Client: The target is a HicB-like antitoxin domain protein from unclassified Bacteroidales.

Target sequence: MEKVLVEISYTGNNYCAHAPVLQGCVSTGTTLDEMKENIAEAIAFHVEGSLKDNDPVPDVFKGEYELEFKLSVEALLNTYSDILTKTAYTGLPISM

Starting nanobody: QVQLQESGGGLVQAGGSLRVSCAASGRTLSDFITAWFRQAPGKEREFLAAMNSSEVTRYGDSVRGRFTISRDYAKNSVDLQLDGLRPEDTAVYYCAASESNFAIRDAELYDYWGQGTQVTVSS

Predicted complex (target, then binder):
Amino acid sequence: MEKVLVEISYTGNNYCAHAPVLQGCVSTGTTLDEMKENIAEAIAFHVEGSLKDNDPVPDVFKGEYELEFKLSVEALLNTYSDILTKTAYTGLPISM
Amino acid sequence: QVQLQESGGGLVQAGGSLRVSCAASGRTLSDFITAWFRQAPGKEREFLAAMNSSEVTRYGDSVRGRFTISRDYAKNSVDLQLDGLRPEDTAVYYCAASESNFAIRDAELYDYWGQGTQVTVSS
């Protein structure tokens, strides 16, 4: 199964997503889950259109693929802050 | 650039149907991602449907199965068929267009907007 990189950043108010393999791919969301769903939908929408029109797509999309999310430091810290304030602390390791 | 004008709004009884249309001038709508949004008084703008240049469609959860987006190439328009209307569908319906390949639900990615058409559903 091919992996498609999605880079996630945080602006202080919203999460923002970018897929480097697709020029101009941008999506936003107020939560990490919303943003992940939005970028997945946007990628599928674009790729489906490209394939329907016989336009070239990156090879990764010519078979089964899944998204691989890589969070910026700011997005990671914002996500961890939410987890720690909402659940009992369990000592989750942080690896950069 | 492109100018958008909605039409087809009006008063309809619950359970009824209505077709709203978005005509474009200046450029061909088939070169854009086109979408319909709506906004009821006191509520945030809600995504209804989008169609890309390849006619791939996406729908908002609240209207899936009831609303159908389509394109009329002869009229250079994008239409939204509204079926099974309910009083909570009462809103101003807006047409939007984007040059982004990835605009769907994110209203901020739409560069061109019509002025809206009022749809009122009586009980």

Consultant: All the structures and binding effects we discuss are computed, and none is measured.

Client: Numbering each chain sequentially, what does the binder's threonine 57 to lysine do?

Consultant: Predicted binding is unchanged. Either side chain at this CDR2 position only grazes the target's Phe45, so the starting design remains the incumbent.

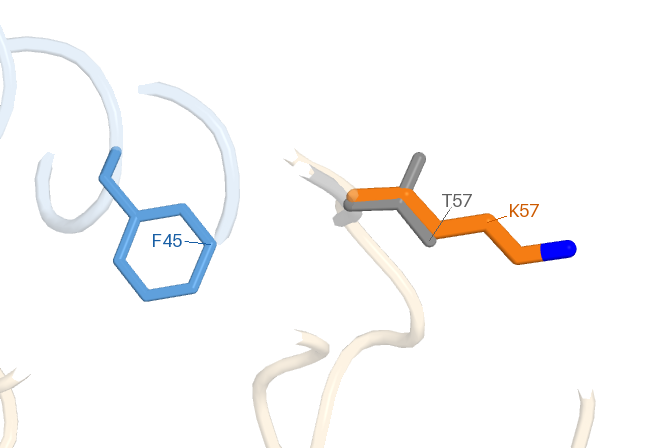
Threonine 57 to lysine near Phe45, with the old side chain gray, the new one orange and target residues blue. Here and below, any dashes link polar atoms that lie close in one sampled model; the text follows the consensus of the predictions, so the two can differ.

Client: And asparagine 101 to glycine, in CDR3?

Consultant: It ranks about the same and is not kept. Asn101 rests against the target's His46, which glycine only brushes, so that packing appears dispensable here.

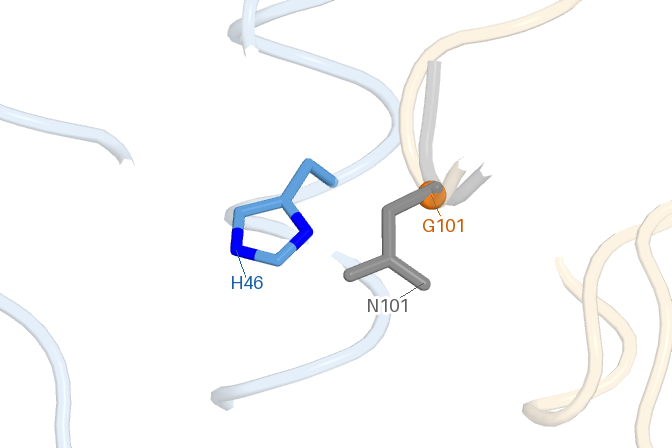
Asparagine 101 to glycine, with the target's His46.

Client: What about arginine 58 to serine, in CDR2?

Consultant: This candidate ranks worse. Arg58 lies against the target's Glu41 and Phe45 and forms a salt bridge with Glu48. Serine yields no reliable pose, but it plausibly lacks the reach and charge for this acidic helix face.

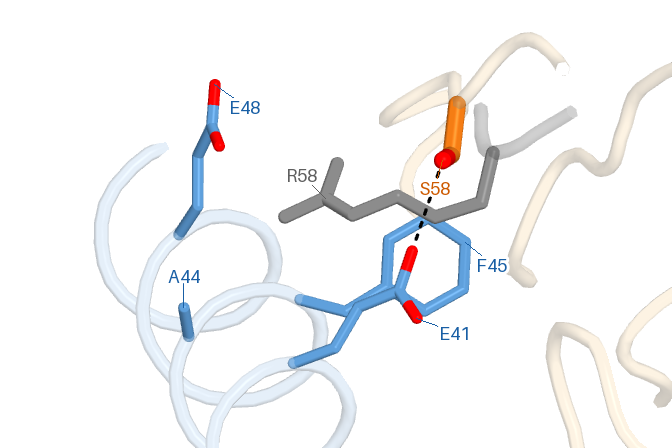
Arginine 58 to serine, with the target's Glu41, Phe45 and Glu48.

Client: How does phenylalanine 102 to isoleucine fare?

Consultant: Predicted binding is improved, making this the incumbent. Phe102 in CDR3 packs against the target's Leu22, Gly24, Cys25, Ala42 and His46, whereas isoleucine merely skims Val26 and Ala42. The gain may come from its neighbours: Asn101 now hydrogen-bonds to His46, and Ala103 makes a backbone hydrogen bond with the target's strand at Val26.

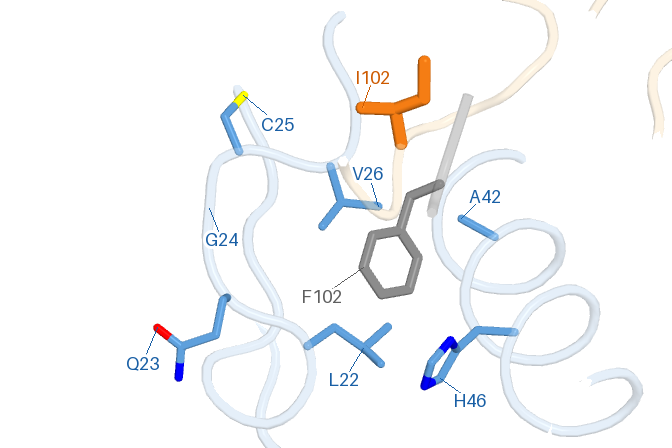
Phenylalanine 102 to isoleucine, with the target's Leu22 through Val26, Ala42 and His46.

Client: What happens with aspartate 106 to valine?

Consultant: It ranks better and is carried forward. In CDR3, Asp106 has only marginal contact with the target's Thr28, and valine lightly touches Thr28 and Asn38. Meanwhile the binder's Asn101 gains a hydrogen bond to the target's Gln23 backbone, and Leu109 meets Ser27. Shedding a negative charge near an acidic helix may also help.

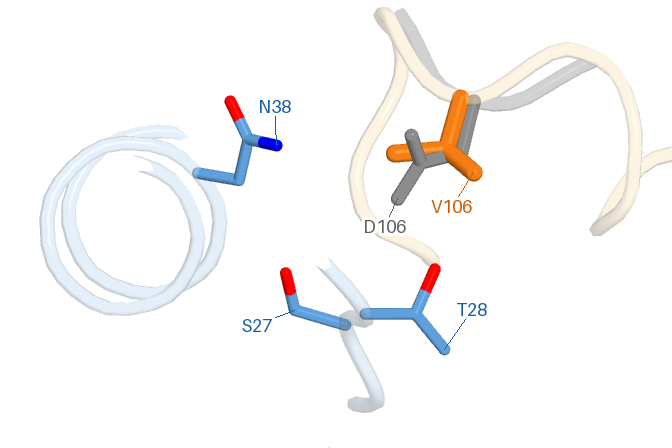
Aspartate 106 to valine, with the target's Ser27, Thr28 and Asn38.

Client: And alanine 50 to isoleucine, in CDR2?

Consultant: Predicted binding is reduced. Isoleucine presses on the target's Phe45, which alanine hardly reaches, but the binder's Ile33 shifts from Phe45 to His46 and Asn52 loses its hydrogen bond to the Phe45 backbone. The extra bulk seems to disturb a good fit.

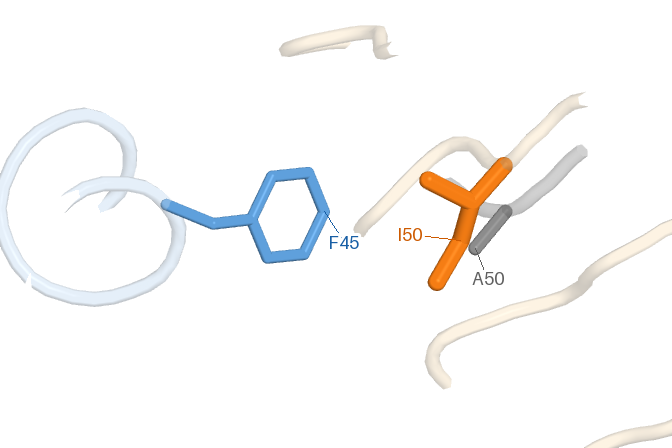
Alanine 50 to isoleucine, with the target's Phe45.

Client: Suppose we combine alanine 50 to tyrosine, serine 54 to tryptophan and arginine 58 to asparagine?

Consultant: That ranks far worse, with no dependable pose. It removes Ser54's hydroxyl from beside the target's Gly49 and Asp53, and Arg58's charge from beside Glu48. Crowding and lost polar contacts are both plausible, but no single substitution can be blamed.

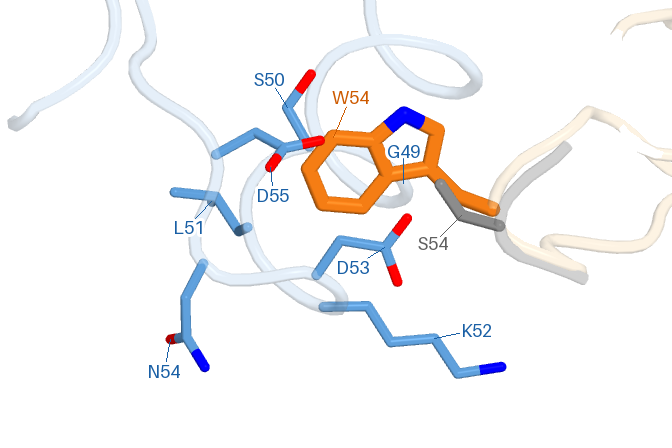
Serine 54 to tryptophan, laid onto the incumbent's pose, with the target's Gly49 through Asp55.

Client: What of alanine 50 to threonine, serine 100 to threonine and isoleucine 104 to lysine?

Consultant: Predicted binding is greatly reduced, and the placement is uncertain. In the incumbent's CDR3, Ser100 sits against the target's Gly24, and Ile104 against Glu41 and Phe45. Lysine may fit poorly there, though the three effects cannot be separated.

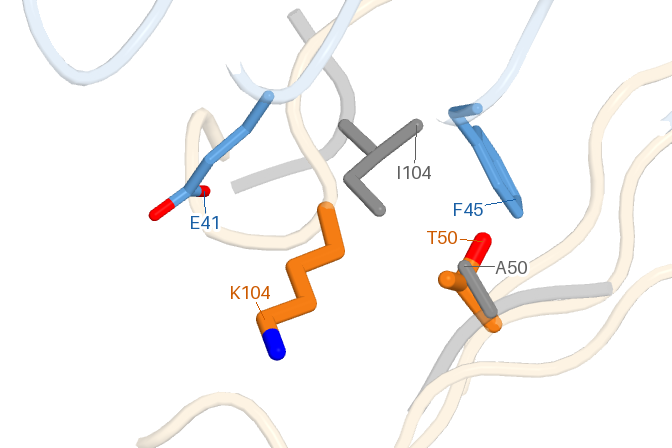
Isoleucine 104 to lysine and alanine 50 to threonine, with the target's Glu41 and Phe45.

Client: And isoleucine 104 to threonine alone?

Consultant: It ranks far worse. Threonine still lies against the target's Glu41 and Phe45 and adds hydrogen bonds to Glu41, but the binder's Arg105 loses its packing and salt bridge with that glutamate. In this loop, the trade appears costly.

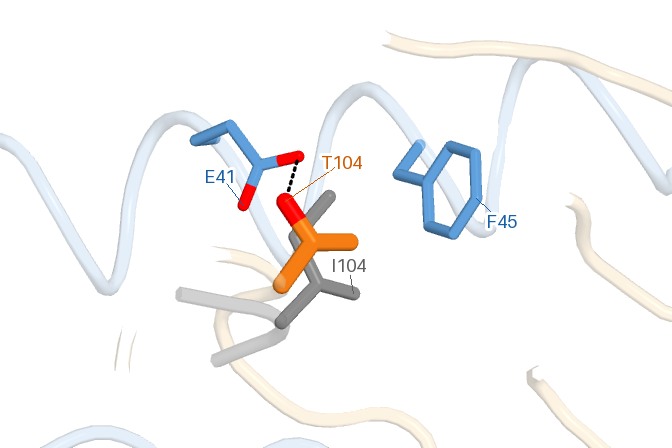
Isoleucine 104 to threonine, with the target's Glu41 and Phe45.

Client: How about arginine 58 to isoleucine, asparagine 101 to isoleucine and leucine 109 to phenylalanine?

Consultant: Predicted binding is sharply reduced. Ile58 gives up the salt bridge to the target's Glu48, and Ile101 exchanges hydrogen bonds to Gln23 and His46 for a backbone bond with Val26. Phe109 in CDR3 extends the strand contact to Thr28. Together, the greasier side chains seem not to repay the polar losses.

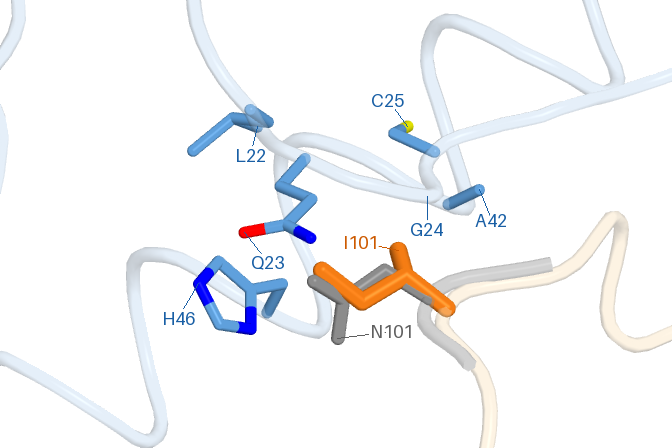
Asparagine 101 to isoleucine, with the target's Leu22 through Cys25, Ala42 and His46.

Client: What does isoleucine 102 to tyrosine do?

Consultant: The candidate ranks worse. The ring fills the space between the target's Leu22, Gly24, Cys25, Ala42 and His46, which isoleucine leaves largely unused. However, the binder's Asn52 and Asn101 lose their hydrogen bonds to the backbones of Phe45 and Gln23, which may outweigh that packing.

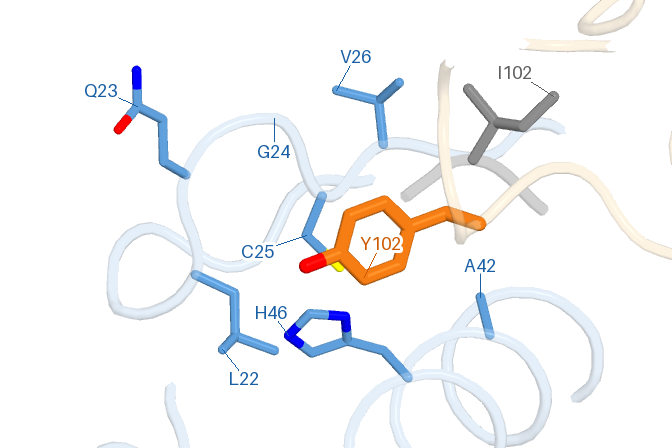
Isoleucine 102 to tyrosine, with the target's Leu22 through Val26, Ala42 and His46.

Client: And isoleucine 33 to valine, isoleucine 102 to tyrosine and isoleucine 104 to threonine together?

Consultant: Predicted binding is improved, and all three enter the incumbent. Val33 in CDR1 keeps the contact with the target's Phe45. Tyr102 now also reaches Ile43 and hydrogen-bonds to His46, while Asn101 gives up its hydrogen bonds. Thr104 bonds to Glu41, this time with Arg105's salt bridge intact. Since Tyr102 and Thr104 each rank worse alone, the benefit seems to depend on the combination, and Val33's share is unknown.

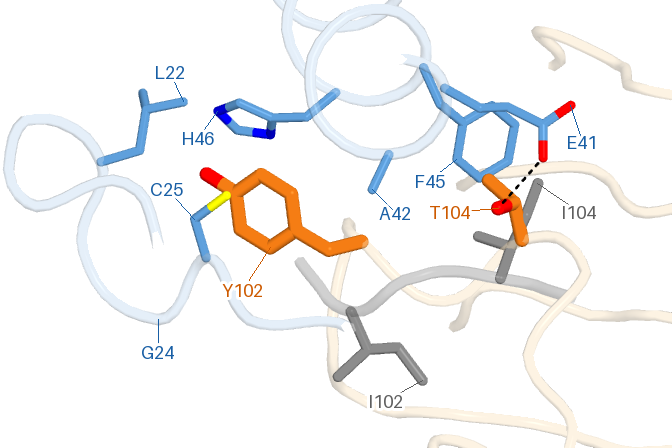
Isoleucine 102 to tyrosine and isoleucine 104 to threonine, with target residues including Cys25, Glu41, Phe45 and His46.

Client: What about leucine 109 to arginine?

Consultant: It ranks far worse. Leucine lies on the target's strand at Val26 and Ser27, while arginine only glances off Gly24 and Val26. A flexible, charged side chain probably covers this uncharged patch poorly.

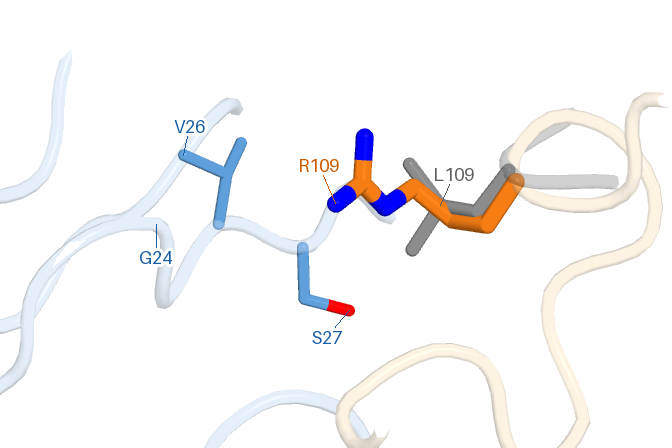
Leucine 109 to arginine, with the target's Gly24, Val26 and Ser27.

Client: And serine 54 to alanine?

Consultant: Predicted binding is essentially unchanged, so serine stays. Alanine loses the hydrogen bonds to the target's Gly49 and Asp53, yet packs against Gly49 and Lys52 and retains the backbone bond to Lys52. The hydroxyl looks optional.

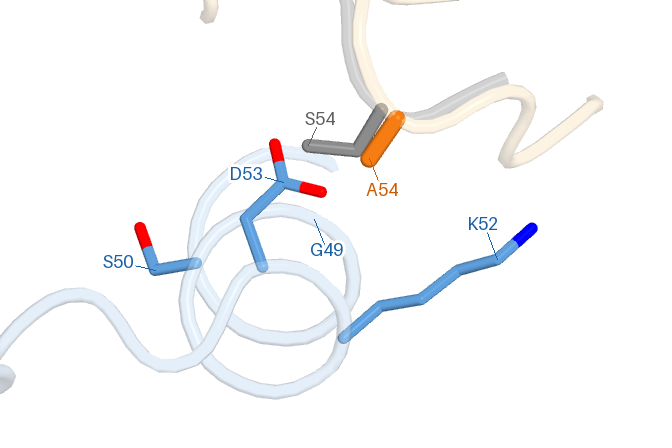
Serine 54 to alanine, with the target's Gly49, Lys52 and Asp53.

Client: How does tyrosine 102 to threonine compare?

Consultant: Predicted binding is much reduced. Threonine still meets the target's Cys25, Ala42 and His46, but loses Leu22, Gly24, Ile43 and the hydrogen bond to His46. It is probably too short to stand in for the ring.

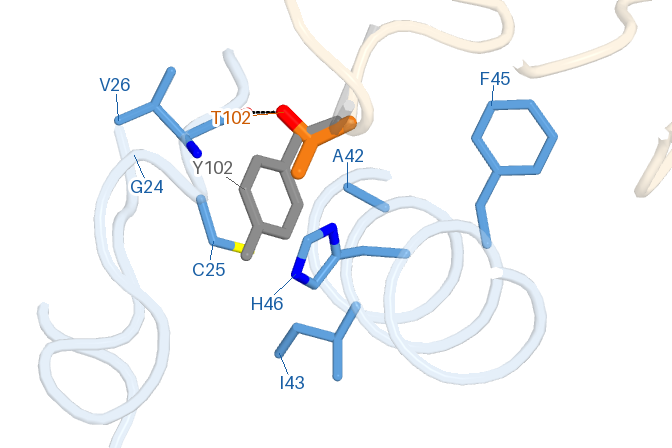
Tyrosine 102 to threonine, with target residues including Gly24, Cys25, Ala42, Ile43 and His46.

Client: And leucine 109 to histidine?

Consultant: This one ranks worse. Histidine keeps the target's Ser27 but lets go of Val26, suggesting that leucine's nonpolar contact with that valine matters.

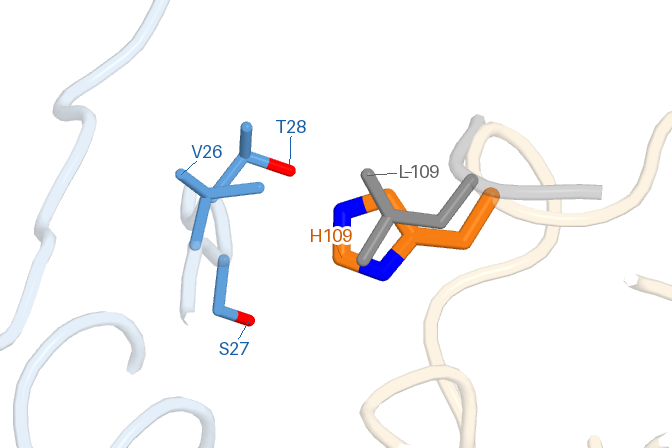
Leucine 109 to histidine, with the target's Val26, Ser27 and Thr28.

Client: What of asparagine 101 to phenylalanine, alanine 103 to leucine and threonine 104 to valine?

Consultant: Together they reduce predicted binding. Phe101 rests on the target's His46 as asparagine does, Leu103 adds only faint contact, and Val104 cannot hydrogen-bond to Glu41. The binder's Tyr102 also slips off Ala42, and Leu109 off Val26, so the cost may be shared.

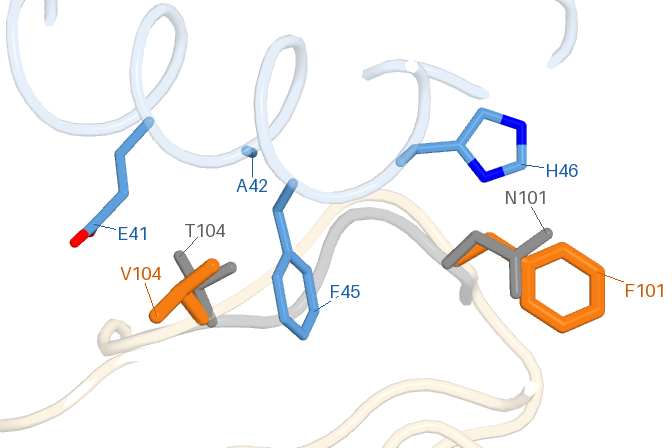
Threonine 104 to valine and asparagine 101 to phenylalanine, with the target's Glu41, Ala42, Phe45 and His46.

Client: And serine 54 to arginine, arginine 105 to leucine and leucine 109 to methionine?

Consultant: The candidate ranks far worse. Arg54 gains salt bridges to the target's Asp53 and Asp55, and Arg58 gains one to Glu41. But Leu105 cannot pair with Glu41, Thr104 loses its hydrogen bond there, and Met109 drops Ser27. The new charge pairs apparently fail to compensate, though no one substitution is isolated.

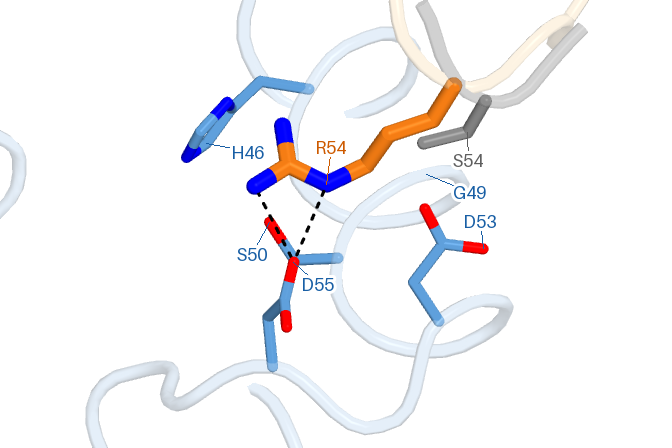
Serine 54 to arginine, with target residues including Gly49, Ser50, Asp53 and Asp55.

Client: What does tyrosine 102 to isoleucine do?

Consultant: Predicted binding is greatly reduced. Tyrosine's broad packing and its hydrogen bond to the target's His46 give way to glancing contacts, and the binder's Arg105 loses Glu41. That same loss occurs in the earlier candidate pairing Ile102 with Thr104, suggesting that threonine needs the ring nearby.

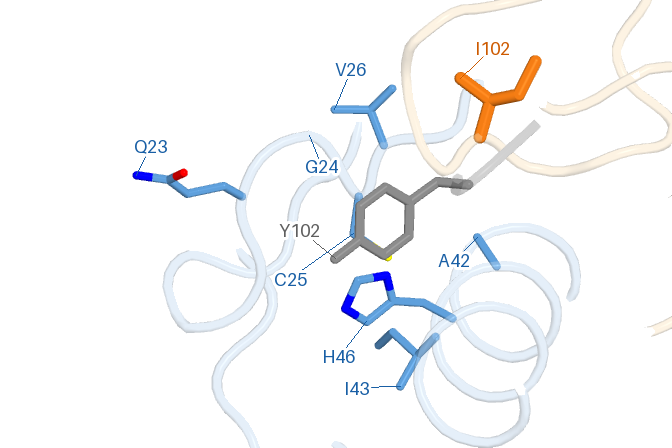
Tyrosine 102 to isoleucine, with the target's Gln23 through Val26, Ala42, Ile43 and His46.

Client: Which design is best overall?

Consultant: The incumbent carrying Val33, Tyr102, Thr104 and Val106. It ranks far better than the start, and its interface is confidently predicted.

Final sequence: QVQLQESGGGLVQAGGSLRVSCAASGRTLSDFVTAWFRQAPGKEREFLAAMNSSEVTRYGDSVRGRFTISRDYAKNSVDLQLDGLRPEDTAVYYCAASESNYATRVAELYDYWGQGTQVTVSS

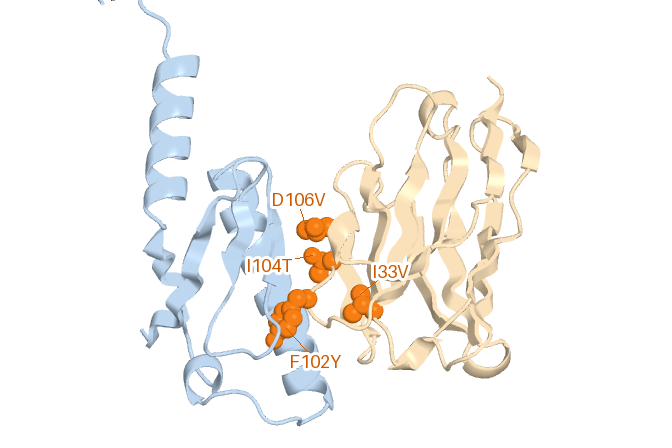
The final complex, with the target pale blue, the binder pale orange and side chains that differ from the start as orange spheres.

Client: So what does this target want from a binder?

Consultant: The predictions favor covering the helix from Glu41 to Glu48 along with the neighbouring loop and strand. Around the target's Phe45, they favor the binder's Val33, Asn52 and Val56, with a small residue at 50. The target's glutamates call for positive partners: Arg58 for Glu48 and, less directly tested, Arg105 for Glu41.

Tyr102 suits the space between the target's Leu22 loop and His46 when accompanied by Val33 and Thr104, whose hydroxyl meets Glu41. Near the strand, nonpolar Val106 and Leu109 are preferred. Position 54 accepts serine or alanine, and 57 and 101 each tolerate the one single substitution tried.

The predictions argue against bulk at 50, removing the arginine at 58, charged or polar residues at 109, and shrinking Tyr102 beside Thr104. Positions 102 and 104 are best chosen together.